# Mutating an antibody Fv against general stress protein CsbD

The target is general stress protein CsbD from Alphaproteobacteria: MMNWTDLTKDWSAACERAKRRFPNLRDKDMMRVLKDRKGFEAYLAERHQLTMNEAHEEVEDFLFTEGLNREFSSAALSK

The starting Fv, numbered sequentially along its heavy (H:) and light (L:) chains: VH: EVQLQESGTELVKPGASVKISCKASGYTSTIPRFHWVKQRPEQGLEWIGYIKANTGRTKYNEKFKVKATLTADQSSSTAYMQLNSLTSEDSAVYFCKRGPLSPQDPEYWGQGTTLTVSS VL: DIELTQSPSSLSASLGGKVTITCKASQDVYKLFGWYQHKPGKGPRLLIHYTSKLQPGIPSRFRGSGSGRDYSFSISNLEGGDIATYYCLQSYDQPTFGGGTKLEIK

All structures and binding effects described here are computed, not measured.

## Trial 1: H:R57H + H:P100T

H:R57H + H:P100T underperforms the starting design in silico. H:Arg57 forms salt bridges with the target's Glu57 and Asp61 (target residues carry no prefix), while H:Pro100 only grazes Gln49. The variant has no reliable pose, but histidine, shorter and mostly neutral, is probably a poor substitute between two carboxylates.

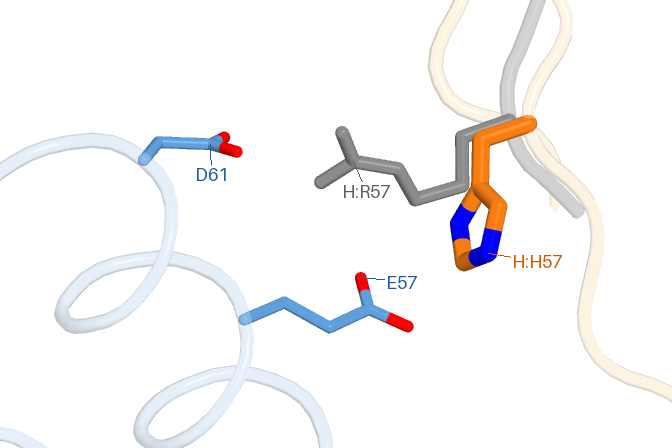
H:R57H beside Glu57 and Asp61, with the old side chain gray, the new one orange and target residues blue. The close-ups each come from a single predicted structure, whose polar contacts are dashed; the text follows the consensus of the predictions, so the two can differ.

## Trial 2: H:R57N + L:Y50N

With H:R57N + L:Y50N, the Fv again underperforms in silico. The mutations remove the same arginine and a ring that rests against Glu46. The new contacts are uncertain, though both substitutions at H:57 are consistent with a need for reach and positive charge.

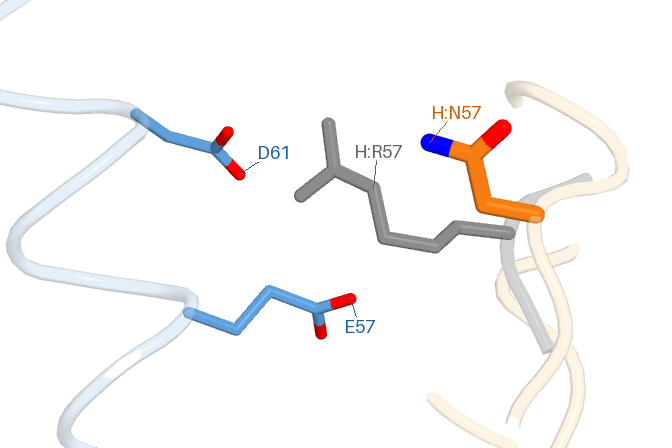
H:R57N near Glu57 and Asp61, with the variant laid onto the earlier pose.

## Trial 3: L:Y92N + L:D93E

L:Y92N + L:D93E underperforms the start in silico. L:Tyr92 lies against Met52, and L:Asp93 brushes Asn53. No dependable pose emerges; a small amide may offer the methionine too little nonpolar surface, but the longer acid could also contribute.

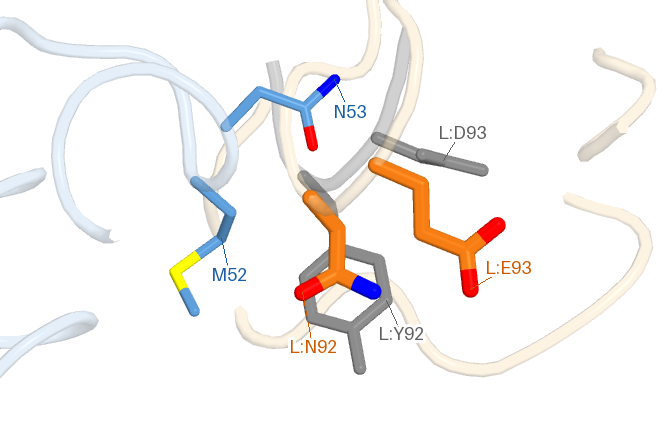
L:Y92N + L:D93E with Met52 and Asn53.

## Trial 4: L:H49L + L:Y50K

The pair L:H49L + L:Y50K underperforms in silico, leaving the start as the incumbent. Framework residue L:His49 contacts Gln49, and L:Tyr50 covers Glu46. Lysine might seem a natural partner for that glutamate, yet the variant cannot be placed confidently. The shape of the two rings may matter more than added charge.

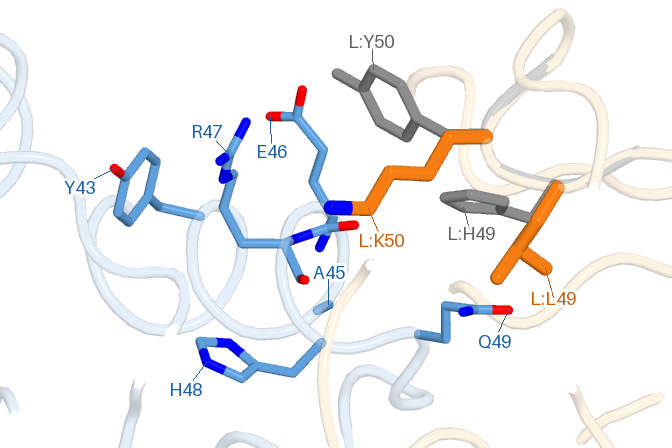
L:H49L + L:Y50K superimposed on the earlier pose, near Glu46, Arg47 and Gln49.

## Trial 5: H:I31F + H:L101M

H:I31F + H:L101M far outperforms the start in silico and becomes the incumbent. Where H:Ile31 of CDR-H1 hardly reaches Glu58, phenylalanine nestles against Phe22, His48, Leu50 and Glu58. Its broad ring plausibly suits this partly aromatic, partly aliphatic patch.

Neither residue at H:101 makes a steady target contact, although the mutations are not tested separately. The gain comes despite lost packing of L:Leu32 against Ala45 and L:Tyr92 against Met52.

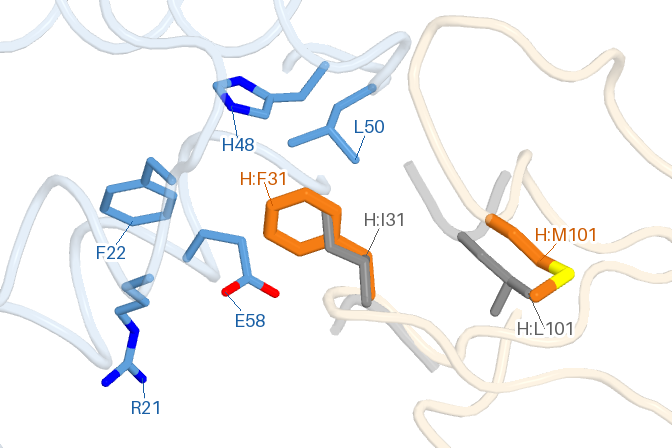
H:I31F + H:L101M with Phe22, His48, Leu50 and Glu58.

## Trial 6: H:H35S + L:Y92L

H:H35S + L:Y92L underperforms the new incumbent in silico by a wide margin. H:His35 hydrogen-bonds to Glu54, whereas L:Tyr92 now only skims Lys38 and Met52. Serine may be too short to keep the hydrogen bond, but there is no trustworthy pose to confirm this.

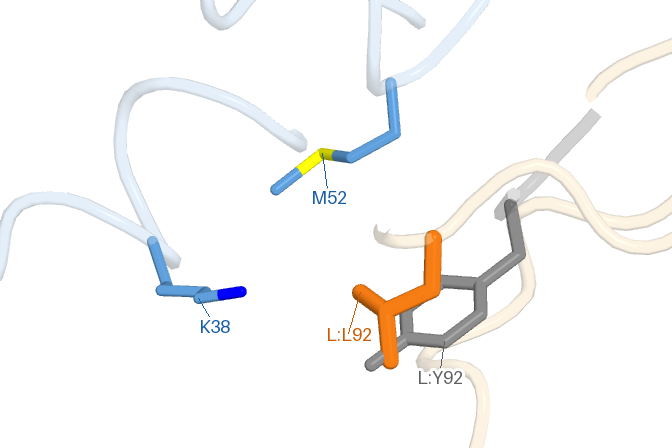
L:Y92L beside Lys38 and Met52.

## Trial 7: H:F31I + H:K52N + H:P103F

Together, H:F31I + H:K52N + H:P103F greatly underperform in silico. They withdraw the ring from the Phe22 patch, remove the charge that pairs with Glu58, and replace a proline lying against Asn24. Any of these could be costly, and the uncertain pose cannot distinguish them.

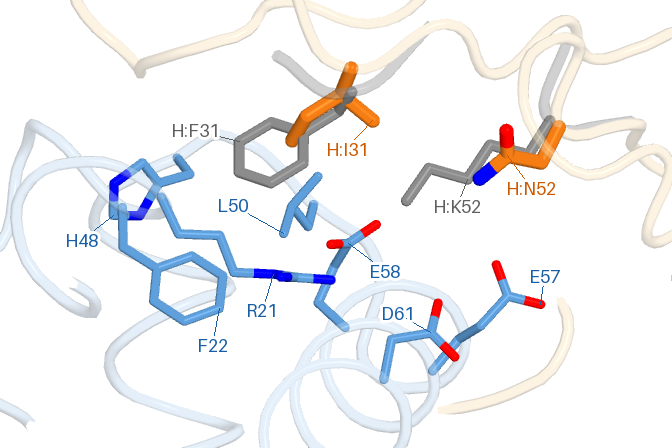
H:F31I + H:K52N overlaid on the earlier pose, with Phe22, Leu50, Glu58 and Asp61.

## Trial 8: H:R33Y + H:G99P + L:S91H

H:R33Y + H:G99P + L:S91H underperforms in silico. H:Arg33 forms salt bridges with Glu54, Glu57 and Glu58. Tyrosine instead lies against Leu50, Glu54 and Glu58, hydrogen-bonding to Glu58 and the Glu54 backbone. H:Pro99 newly touches Leu50. L:His91 keeps serine's Thr51 packing and backbone bond with Met52, and adds a hydrogen bond to the Leu50 backbone.

Elsewhere, H:Lys52 gains a salt bridge to Glu57, while H:Arg57 loses its Glu57 packing and Asp61 bridge. The added contacts apparently fail to offset the costs.

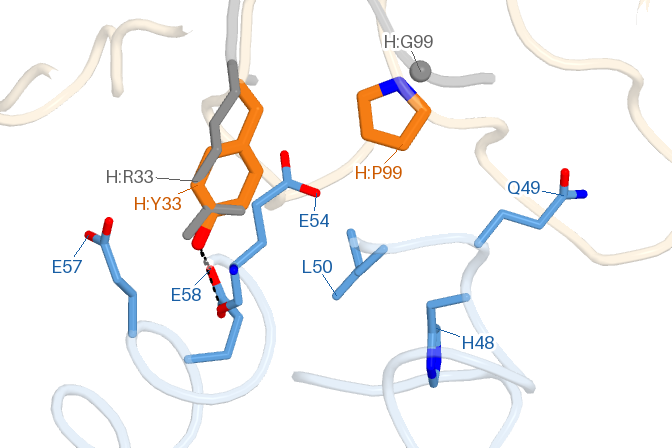
H:R33Y + H:G99P with Leu50, Glu54, Glu57 and Glu58.

## Trial 9: H:T30Y + H:R33Y + L:K53H

H:T30Y + H:R33Y + L:K53H outperforms the incumbent in silico, and all three mutations carry forward. H:Thr30 scarcely meets Arg21, whereas its replacement rests on Pro23. H:Tyr33 trades arginine's salt bridges for a ring laid along Glu54, Glu57 and Glu58, again hydrogen-bonding to Glu58 and the Glu54 backbone.

L:Lys53 pairs with Glu46 but sits near the positive Arg47. Histidine hydrogen-bonds to Glu46, presumably with less repulsion. H:Asp105 also gains a backbone hydrogen bond to Gln49, while H:Tyr50 stops packing against Glu57. Since H:R33Y appears in both a losing and a winning combination, its own effect remains open.

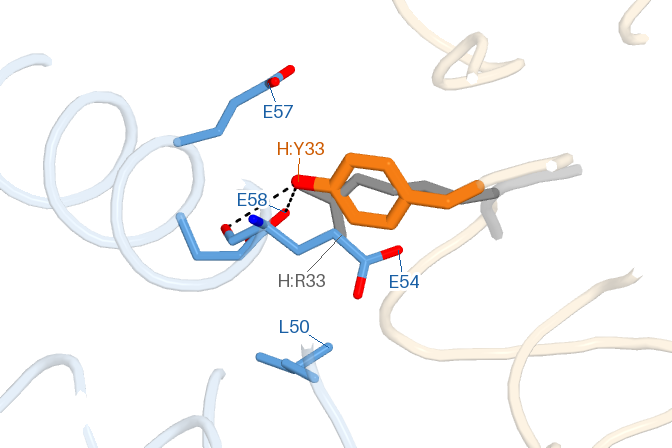
H:R33Y among Leu50, Glu54, Glu57 and Glu58.

## Trial 10: H:S102G + L:S91H

In silico, H:S102G + L:S91H markedly underperforms the incumbent. Glycine gives up a glancing contact with Gln49, and histidine again adds its bond to the Leu50 backbone. L:Leu32 regains Ala45 and L:Tyr92 regains Met52, but the hydrogen bonds from H:Asp105 to Gln49 and L:His53 to Glu46 disappear. The larger residue may shift the light chain, or glycine may loosen CDR-H3.

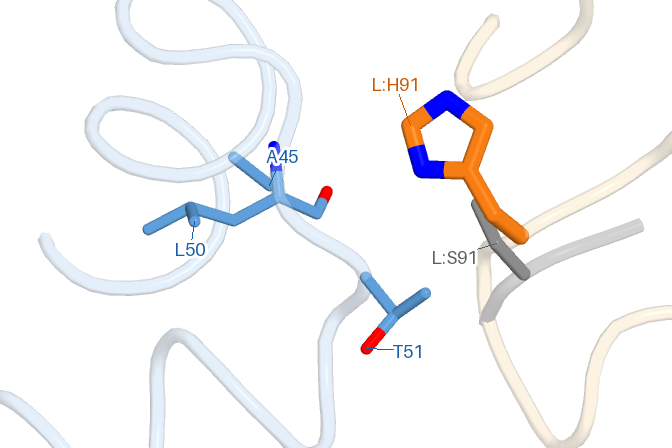
L:S91H beside Ala45, Leu50 and Thr51.

## Trial 11: H:Y50L + H:K52F

H:Y50L + H:K52F underperforms heavily in silico. In CDR-H2, H:Tyr50 hydrogen-bonds to Glu57, and H:Lys52 forms salt bridges with Glu58 and Asp61. The variant's pose is unresolved, but neither hydrocarbon side chain can supply those interactions, which probably deprives the acids of partners.

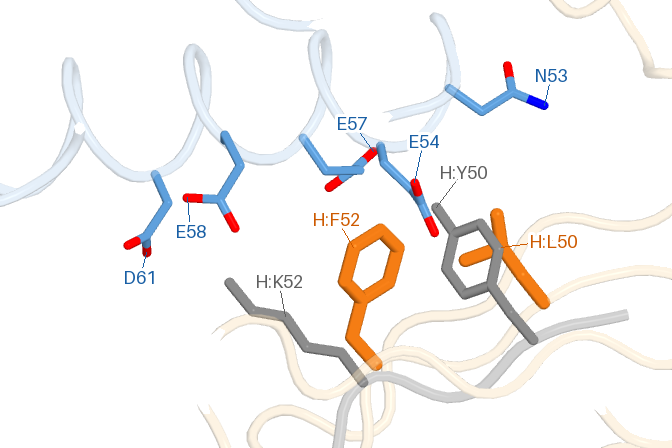
H:Y50L + H:K52F with Glu54, Glu57, Glu58 and Asp61.

## Trial 12: H:P103R + L:P95L

With H:P103R + L:P95L, the Fv outperforms the incumbent in silico and replaces it. H:Arg103 keeps proline's contact with Asn24 and exchanges a backbone hydrogen bond to Gln49 for a bond to the Arg47 backbone, despite the nearby like charge. L:Leu95 reaches Thr51, where the incumbent's proline has no steady contact.

H:Tyr50 and the L:Gln94 backbone now engage Asn53, and L:Tyr92 returns to Met52, although H:Asp105 releases Gln49. Replacing both prolines may let the CDR3 loops settle more closely.

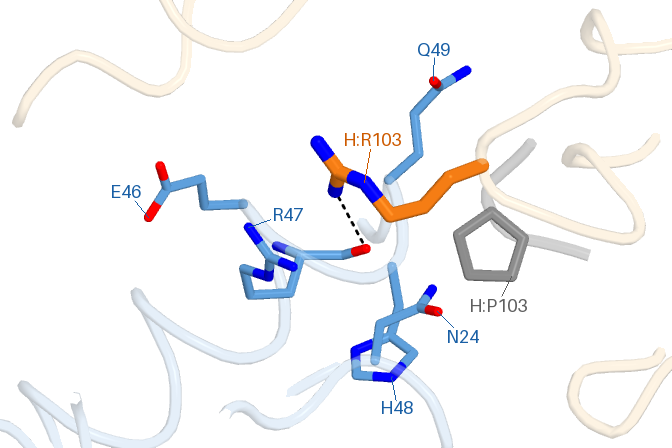
H:P103R with Asn24, Arg47 and Gln49.

## Trial 13: H:S102G + L:S91H

Repeated on the new incumbent, H:S102G + L:S91H again underperforms greatly in silico. Glycine brushes Asn24, where serine has no steady contact. L:His91 bonds to the Leu50 backbone and L:Leu32 recovers Ala45, but H:Arg103 loses its bond to the Arg47 backbone. A local gain again seems to come at a cost elsewhere.

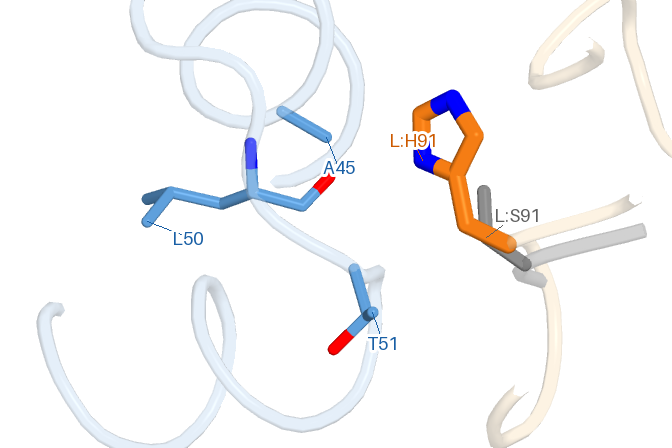
L:S91H with Ala45, Leu50 and Thr51.

## Trial 14: L:H53E + L:S91H

L:H53E + L:S91H underperforms in silico by a large margin. Glutamate replaces the hydrogen bond to Glu46 with a close approach of negative charges, which is likely unfavorable. L:His91 adds its usual Leu50 bond, L:Leu32 meets Ala45, and H:Arg103 again lets go of the Arg47 backbone. That loss now occurs without H:S102G, casting suspicion on L:His91.

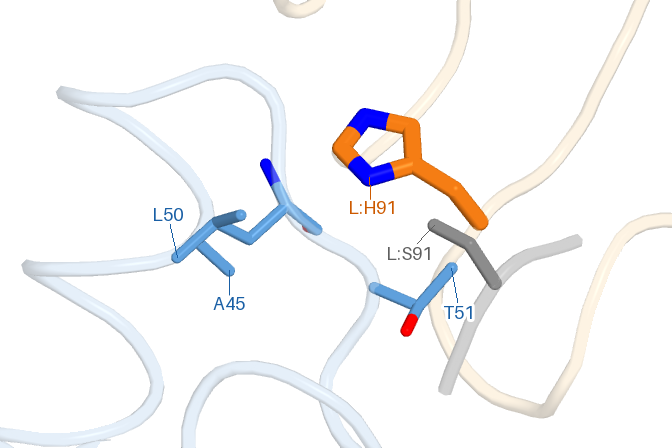
L:S91H near Ala45, Leu50 and Thr51.

## Trial 15: H:Y33R + L:H49R

H:Y33R + L:H49R severely underperforms in silico and yields no credible pose. The mutations remove the tyrosine lying along Glu54, Glu57 and Glu58 and the histidine against Gln49. Earlier designs accommodate H:Arg33, so the cause may be its changed surroundings or the long, charged residue at L:49. The contacts cannot say which.

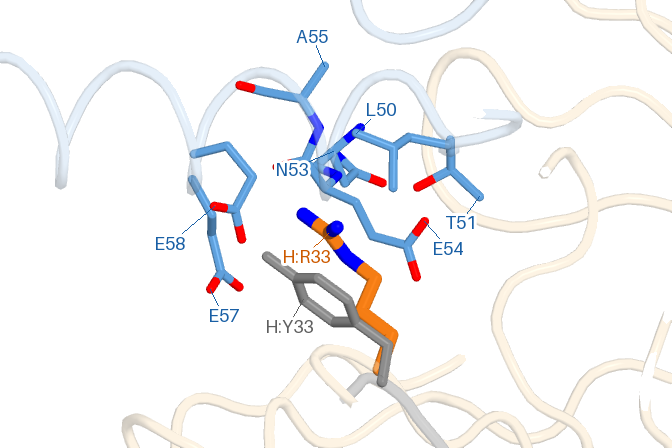
H:Y33R laid onto the earlier pose, with Glu54, Glu57 and Glu58.

## The resulting design

The best design carries H:T30Y + H:I31F + H:R33Y + H:L101M + H:P103R + L:K53H + L:P95L. It far outperforms the start in silico, and its interface is confidently predicted.

Its sequence: VH: EVQLQESGTELVKPGASVKISCKASGYTSYFPYFHWVKQRPEQGLEWIGYIKANTGRTKYNEKFKVKATLTADQSSSTAYMQLNSLTSEDSAVYFCKRGPMSRQDPEYWGQGTTLTVSS VL: DIELTQSPSSLSASLGGKVTITCKASQDVYKLFGWYQHKPGKGPRLLIHYTSHLQPGIPSRFRGSGSGRDYSFSISNLEGGDIATYYCLQSYDQLTFGGGTKLEIK

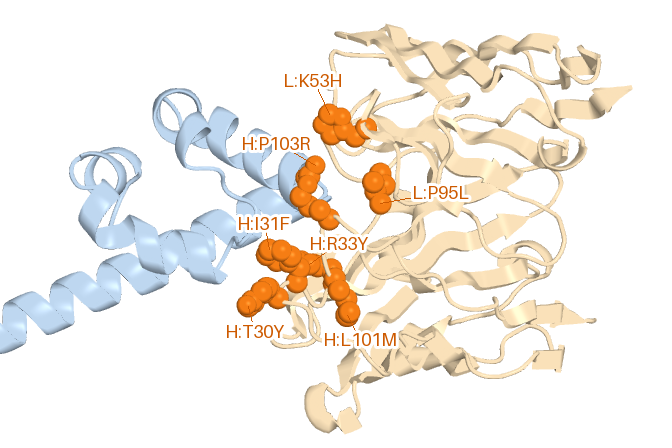
The whole final complex, with the target pale blue, the binder pale orange and side chains that differ from the start as orange spheres.

## What CsbD wants from a binder

Along the acidic helix bearing Glu54, Glu57, Glu58 and Asp61, the predictions favor long cations at H:52 and H:57 and hydrogen-bonding rings at H:33, H:35 and H:50. Next to it, they favor aromatic packing, with H:Phe31 against Phe22, His48 and Leu50, and H:Tyr30 on Pro23.

Around Thr51 and Met52, the preferred arrangement is a small L:Ser91 bonding backbone to backbone, with nonpolar surface from L:Leu32, L:Tyr92 and L:Leu95. Rings at L:49, L:50 and L:53 meet Gln49 and Glu46, while the long H:Arg103 spans Asn24 and the Arg47 backbone.

The predictions disfavor stripping polar partners from the acidic helix, placing an acid beside Glu46, and putting histidine at L:91, despite its extra hydrogen bond. Because every trial changes several residues, these preferences are inferred from combinations.